Scientist: How does the starting antibody Fv sit on its target, a DUF385 domain-containing protein from Ktedonosporobacter rubrisoli?

The target sequence: MFCSLNSKDDSMATNLAHLASEEVFYLTTIGRVSGRPHKVELWFALNGQTLYILHEGVVGDWIKNVERQPDVLVTIKDTQFTGKARLVKDRKEDELARQLLAGKYQKSADHLVEWVHAPLCFAVDLTI

The starting design: VH: EVQLVESGGGLVQPGGSLRLSCAASGFSVSEYSMHWVRQAPGKGLEWVASIDLEFDLKSYADSVKGRFTISADTSKNTAYLQMNSLRAEDTAVYYCARDDDNDGDPSDHGVGLAYWGQGTLVTVSS VL: DIQMTQSPSSLSASVGDRVTITCRASQSILGYFAWYQQKPGKAPKLLIYSASSLQSGVPSRFSGSRSGTDFTLTISSLQPEDFATYYCQQSFRGITFGQGTKVEIK

Modelled complex:
Amino acid sequence: MFCSLNSKDDSMATNLAHLASEEVFYLTTIGRVSGRPHKVELWFALNGQTLYILHEGVVGDWIKNVERQPDVLVTIKDTQFTGKARLVKDRKEDELARQLLAGKYQKSADHLVEWVHAPLCFAVDLTI
Amino acid sequence: EVQLVESGGGLVQPGGSLRLSCAASGFSVSEYSMHWVRQAPGKGLEWVASIDLEFDLKSYADSVKGRFTISADTSKNTAYLQMNSLRAEDTAVYYCARDDDNDGDPSDHGVGLAYWGQGTLVTVSS
Amino acid sequence: DIQMTQSPSSLSASVGDRVTITCRASQSILGYFAWYQQKPGKAPKLLIYSASSLQSGVPSRFSGSRSGTDFTLTISSLQPEDFATYYCQQSFRGITFGQGTKVEIK
Repeated sequence: MFCSLNSKDDSMATNLAHLASEEVFYLTTIGRVSGRPHKVELWFALNGQTLYILHEGVVGDWIKNVERQPDVLVTIKDTQFTGKARLVKDRKEDELARQLLAGKYQKSADHLVEWVHAPLCFAVDLTI
Repeated sequence: EVQLVESGGGLVQPGGSLRLSCAASGFSVSEYSMHWVRQAPGKGLEWVASIDLEFDLKSYADSVKGRFTISADTSKNTAYLQMNSLRAEDTAVYYCARDDDNDGDPSDHGVGLAYWGQGTLVTVSS
Repeated sequence: DIQMTQSPSSLSASVGDRVTITCRASQSILGYFAWYQQKPGKAPKLLIYSASSLQSGVPSRFSGSRSGTDFTLTISSLQPEDFATYYCQQSFRGITFGQGTKVEIK
């Protein structure tokens, strides 16, 4: 007789690792005015079960929405996860997130320089 | 009703300074990002600057960095554009604008500037 | 940094025609894209946000679509009040407008 906890966790970890190369994901937030879900397409990088986002553009609705309600749905390709969004404030985490995102999207040292140094870095801590 | 009223435009010599104001009503400048967009005579639209008070973020077009400063005063519900070291190419109608009322419904891909003032003309000439 | 290239720079069409204006981004901007209409002496008017979402109060003859970095504004049946200059706009990184497309009614 044996517990199969490890086989399920390995399957989810393998599925998540295969999703790391997807160009985009979709973040579903709860509208702070309407109370309804809405979806935004974003670039991302994964580190374990944490998803990172940089935001260089003007502050949009999803950022204000997660400030009010940080519980979110993350969709990568055909797979959905629940998660909790947060602004990255820890210096070491911020540096790691930007290295991962630069490694994924930056084609050369002078490509996307302003984006890599964007003022806001968000994390989504995935549940499951 | 959302309204934006720009003021402070006028004739100024090169190297001079001018402060534009955007008086807002029908919403609080603390709740929405505020934007300045300019249009030179006979030319297209050019974004100048944005401010978001909630996240304490300001951003500027490369053409105005170091010369222009955006700010806002919640007690007066007014956004400002301080323009220093003015140049002939800064001659334009300056619009103040605000993002739409959508909280991302049905989707949240960026910013749509739904509300605009009537603009204020800045002429930089000797 | 992000360039938005509109095409054509101008066009003439008859009332009832289907009109298509295109805008290409110099790099990926995902769906961070809007279309505006501007008539002489007036502030711009938002038509389409998030590449394909119709702004409230805009007639349903206007629609937007996206294919990669190519964006299209379509007016299904041009009306006399639709002559104007149209601008595209990205907001993925800062805000950049296209140079404009002037639509004239024959």

Colleague: Numbering is sequential along each chain, and binder residues carry a VH or VL label. CDR-H3 runs along the target's R32 to S34 loop and H38 to E41 strand, largely through backbone hydrogen bonds. VH H35, VH V111 and VL I95 surround target V58, while VH F55 covers target V59, I63 and L120. VL L30 and VL F92 rest against target W43, and salt bridges reach target E41, E56 and K64. However plausible they look, these structures and the binding effects that follow are predictions, not measurements.

Scientist: With that design as the reference, what does VH H109D do in CDR-H3?

Colleague: Computed binding stays about level. Histidine lies against target V40 and E41 and hydrogen-bonds to the E41 backbone. Aspartate keeps only the hydrogen bond, which suggests the packing contributes little. The reference stands.

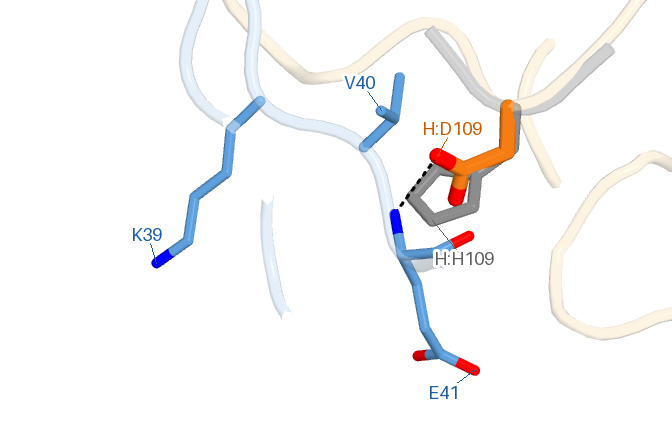
VH H109D beside target K39, V40 and E41, with the old side chain gray, the new one orange and target residues blue. Only one of the repeated predictions is pictured each time, with dashes for its possible hydrogen bonds; the discussion ignores those that don't recur across predictions.

Scientist: What about VH L57Y in CDR-H2?

Colleague: It roughly ties the reference in silico and is not kept. Leucine touches target P119 and L120, whereas tyrosine keeps P119 and trades L120 for packing and a hydrogen bond at target G57. VH E54 also loses its salt bridge to target K64, so gains and losses may cancel.

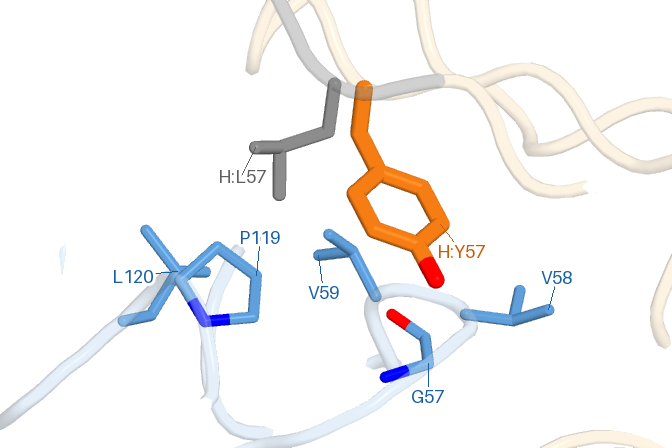
VH L57Y with target G57, P119 and L120.

Scientist: And VH F55Y, in the same loop?

Colleague: Computed binding goes down, so phenylalanine stays. Tyrosine retains the contacts with target V59, I63 and L120, adds F122 and hydrogen-bonds to the I63 backbone. Those gains do not explain the decline, though taking a hydroxyl out of water and into a greasy patch might carry a cost.

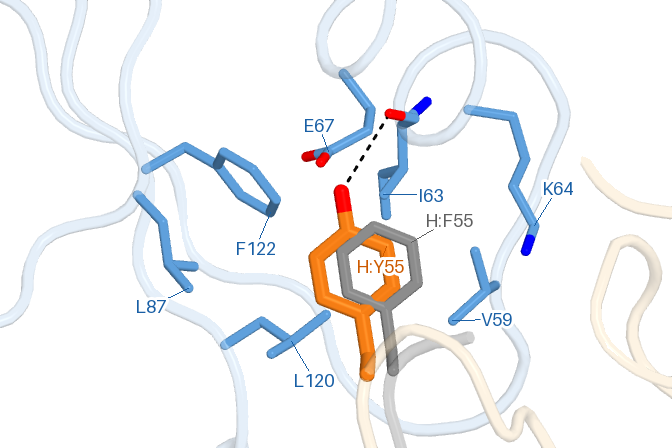
VH F55Y with target V59, I63, L120 and F122.

Scientist: Back in CDR-H3, how does VH H109W fare?

Colleague: It underperforms in silico and is dropped. Tryptophan covers target V40 and E41 as histidine does and also reaches Y26, but its hydrogen bond moves from the E41 backbone to that of K39. Since the tolerated aspartate keeps the E41 bond, the shift or the added bulk may be responsible.

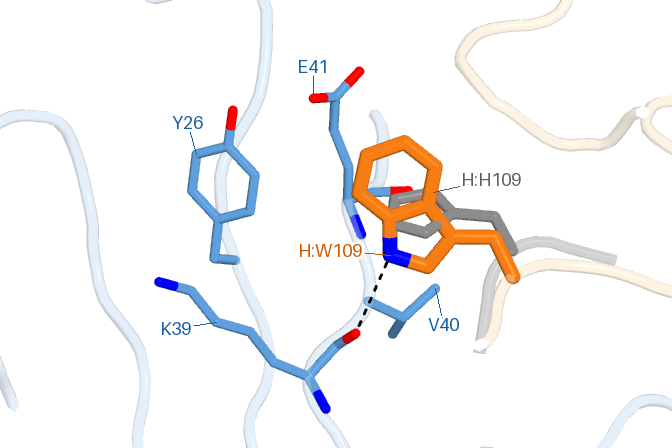
VH H109W with target Y26, K39, V40 and E41.

Scientist: What happens with VH D103H, also in CDR-H3?

Colleague: Computed binding hardly moves, and the reference is unchanged. Aspartate hydrogen-bonds to the backbone of target R32, V33 and S34, while histidine only grazes S34, R36 and H38. A new hydrogen bond from VH N102 to target D61 may compensate, or the original network may matter less than it appears to.

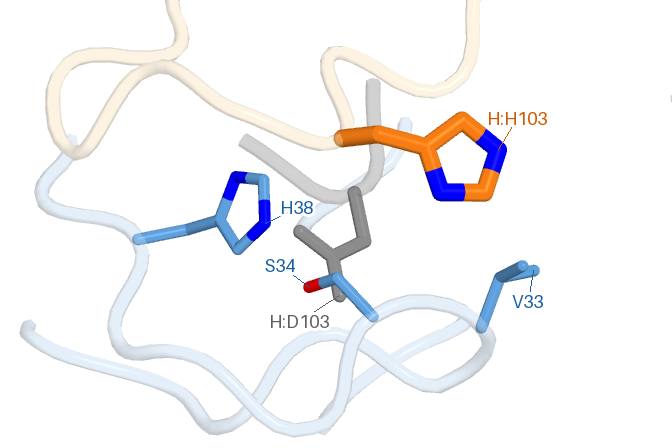
VH D103H with target V33, S34 and H38, the old binder laid onto the new pose.

Scientist: How about VH S50D in CDR-H2?

Colleague: The two designs are about even in silico, so serine remains. Either side chain merely brushes target V58. VL R93 gains a contact with target W115, without evident benefit.

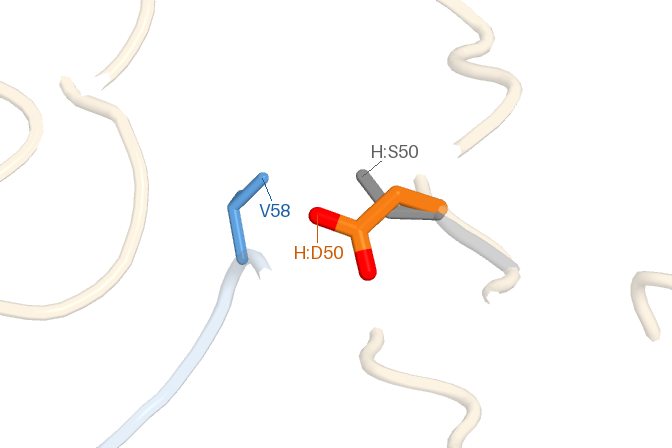
VH S50D beside target V58.

Scientist: What does removing a CDR-H3 side chain with VH N102G do?

Colleague: It leaves computed binding much as it is, and is not adopted. Asparagine makes only marginal contact with target D61, whereas glycine hydrogen-bonds through its backbone to target H38 and D61. Its extra flexibility might offset those bonds.

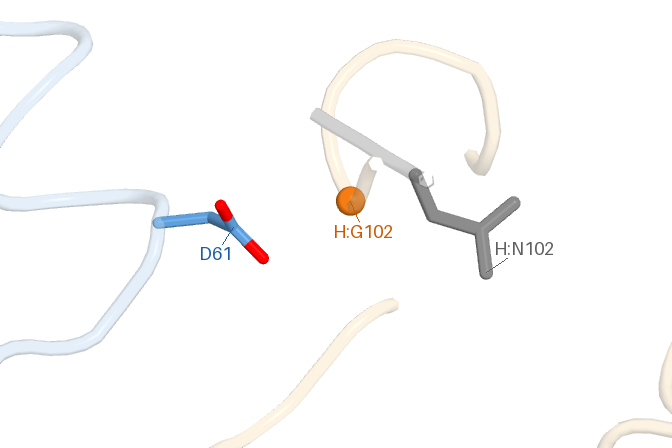
VH N102G beside target D61.

Scientist: And VL S28D in CDR-L1?

Colleague: Here computed binding goes down, and the change is discarded. Serine sits at the fringe of target E23 and W43. Aspartate puts a negative charge near E23, so repulsion is the likely cause, even at this lightly engaged position.

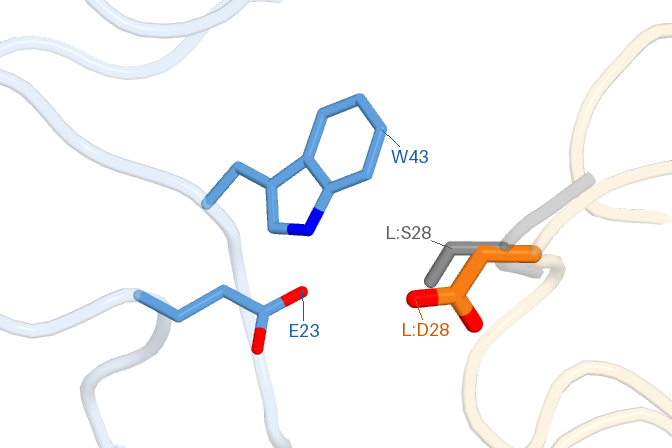
VL S28D with target E23 and W43.

Scientist: What comes of VH F55E in CDR-H2?

Colleague: It performs about like the reference in silico and is not kept. The ring's contacts with target V59, I63 and L120 disappear, and glutamate lies against K64, close to the like charge of E67. The nearby lysine may compensate, but the contacts do not really explain why glutamate is tolerated when tyrosine is not.

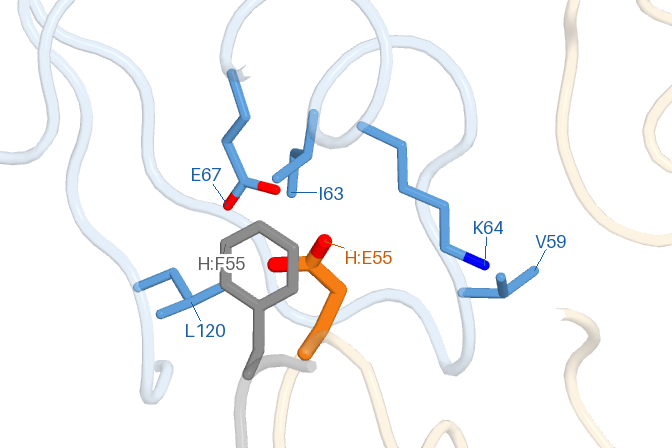
VH F55E with target V59, I63, K64, E67 and L120.

Scientist: How does the trial of VL Y32F in CDR-L1 turn out?

Colleague: Computed binding goes up, and this becomes the reference. Tyrosine hydrogen-bonds to the backbone of target E41, while phenylalanine instead settles against target V40 and L42. These nonpolar side chains probably suit a ring with no hydroxyl to satisfy. Elsewhere, VH N102 gains a hydrogen bond to target D61, VL R93 meets target E114, and VH D62 is no longer near that acid, all of which may contribute.

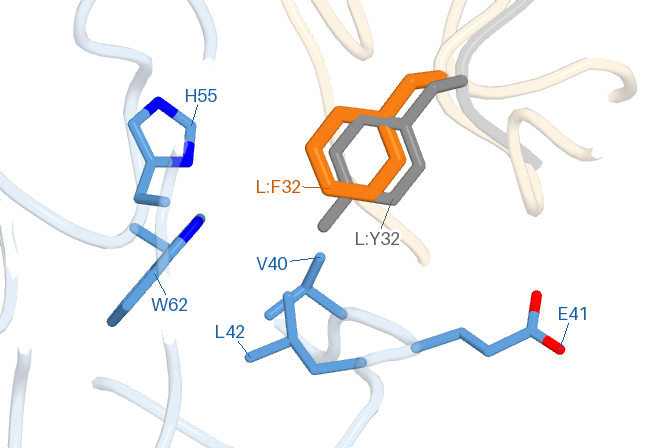
VL Y32F with target V40, E41 and L42.

Scientist: With VL Y32F carried forward, what does VH V111T do in CDR-H3?

Colleague: Computed binding holds roughly steady, so valine stays. Valine leans on target V58, but the more polar threonine finds no stable partner. VH S50 also loses contact with V58, and VH N102 loses its bond to target D61. VH D99 no longer sits near D61, and relief of that repulsion may balance the losses.

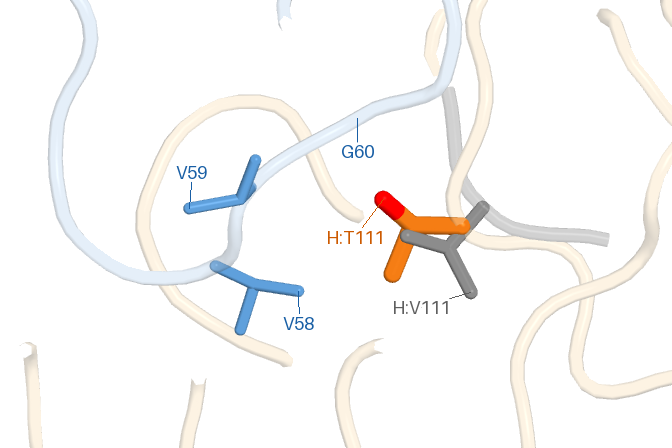
VH V111T with target V58, V59 and G60.

Scientist: What about shortening a CDR-H2 acid with VH E54D?

Colleague: It is about a draw in silico, and the reference stands. Both acids form a salt bridge with target K64 and lie near the negative E67, which aspartate also touches. The charge pattern is preserved, so length seems to matter little.

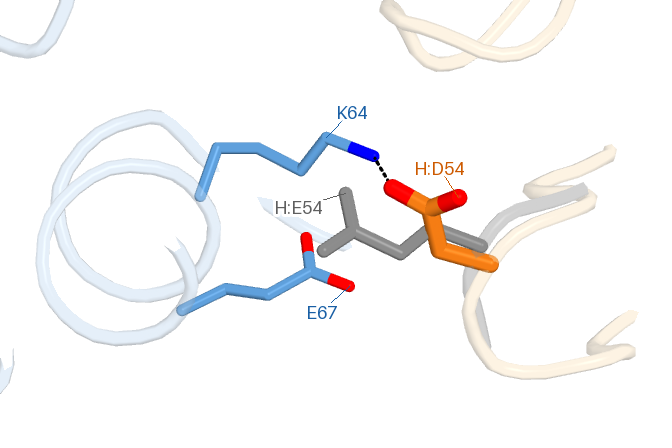
VH E54D with target K64 and E67.

Scientist: And VH N102S in CDR-H3?

Colleague: Computed binding is essentially unchanged, so serine is not taken up. In this reference, asparagine rests on target D61, hydrogen-bonds to it and makes a backbone bond to target H38. Serine keeps both bonds and swaps the packing for a backbone bond to D61, apparently an even exchange.

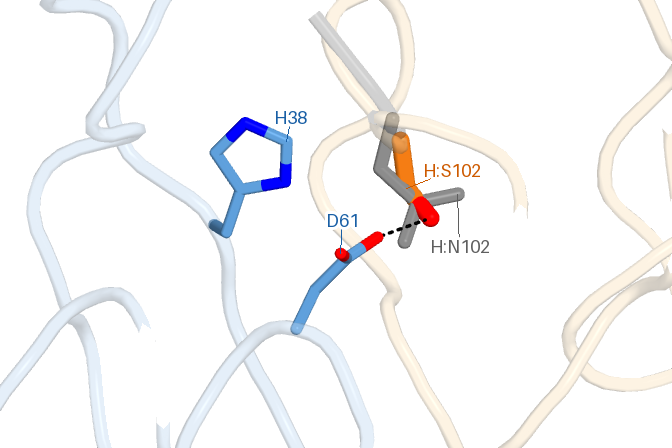
VH N102S with target H38 and D61.

Scientist: What does VH N102Y do at that position?

Colleague: It outperforms the reference in silico and is carried forward alongside VL Y32F. Tyrosine keeps the backbone bond to target H38 and the packing against D61, but gives up asparagine's hydrogen bond to D61. VH D99 is no longer close to that acid, and VL R93 leaves target E114. As glycine and serine bring no gain, the broad ring may offer better packing. Reduced repulsion could help too, although the same relief accompanies VH V111T without a net benefit.

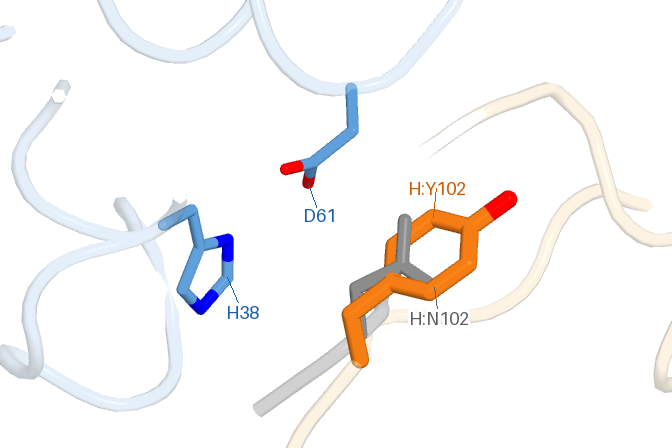
VH N102Y with target H38 and D61.

Scientist: How does VH Y32D, in CDR-H1, compare with that reference?

Colleague: It underperforms in silico and is not kept. Tyrosine only skims target R32, V33 and K64, while aspartate forms a salt bridge with R32. However, VH D101 now lies near the like charge of target D61, VH Y102 loses its packing there, and VL F92 loses a backbone bond to target G57. Those disturbances plausibly outweigh the new bridge.

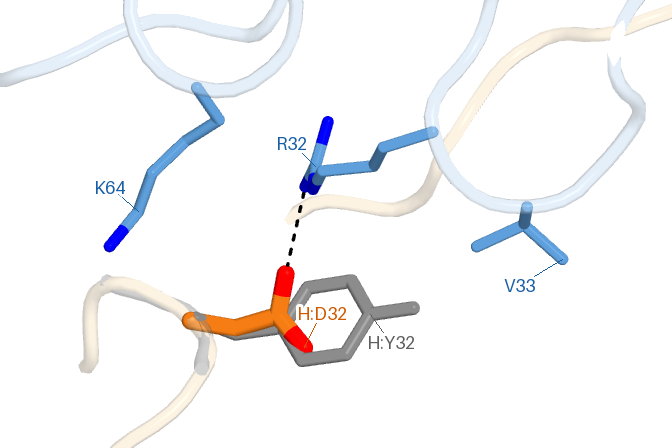
VH Y32D with target R32, V33 and K64.

Scientist: Which design comes out best overall?

Colleague: The one with VL Y32F+VH N102Y, which outperforms the start by a wide margin in silico and has a confidently predicted interface.

Its sequence: VH: EVQLVESGGGLVQPGGSLRLSCAASGFSVSEYSMHWVRQAPGKGLEWVASIDLEFDLKSYADSVKGRFTISADTSKNTAYLQMNSLRAEDTAVYYCARDDDYDGDPSDHGVGLAYWGQGTLVTVSS VL: DIQMTQSPSSLSASVGDRVTITCRASQSILGFFAWYQQKPGKAPKLLIYSASSLQSGVPSRFSGSRSGTDFTLTISSLQPEDFATYYCQQSFRGITFGQGTKVEIK

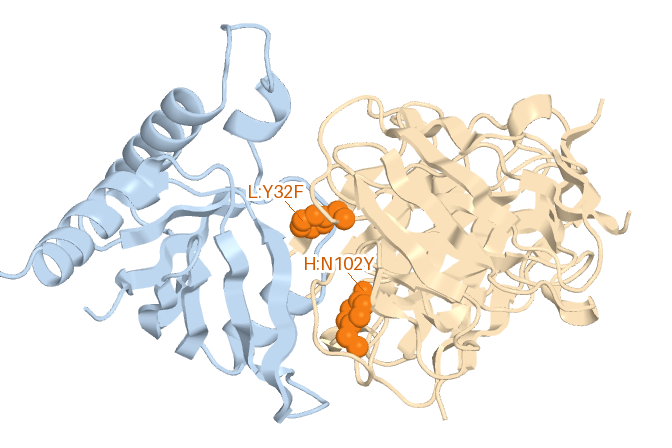
The whole final complex, with the target pale blue, the binder pale orange and the side chains of VL Y32F+VH N102Y as orange spheres.

Scientist: So what does this target want from a binder?

Colleague: The predictions favor a nonpolar ring at VL 32 against target V40 and L42, and tyrosine at VH 102 against target D61, with the CDR-H3 backbone bonded to target R36, H38 and K39.

Around these, the best model keeps VH H35, VH V111 and VL I95 on target V58, VH F55 and VH L57 on the patch around target L120, and the hydrophobic VL L30 and VL F92 on target W43. Acids at VH 52 and VH 54 pair with target K64, while VL R66 and VL R93 pair with target E41 and E56, respectively. Many of these positions are never varied, so their importance is inferred from contacts, and VH 54, 55, 57 and 111 each tolerate a substitute.

The predictions disfavor an acid at VL 28 near target E23, aspartate at VH 32, tyrosine at VH 55 and tryptophan at VH 109. The last three each gain a contact while computed binding goes down, so a new contact is best weighed against what it buries or displaces.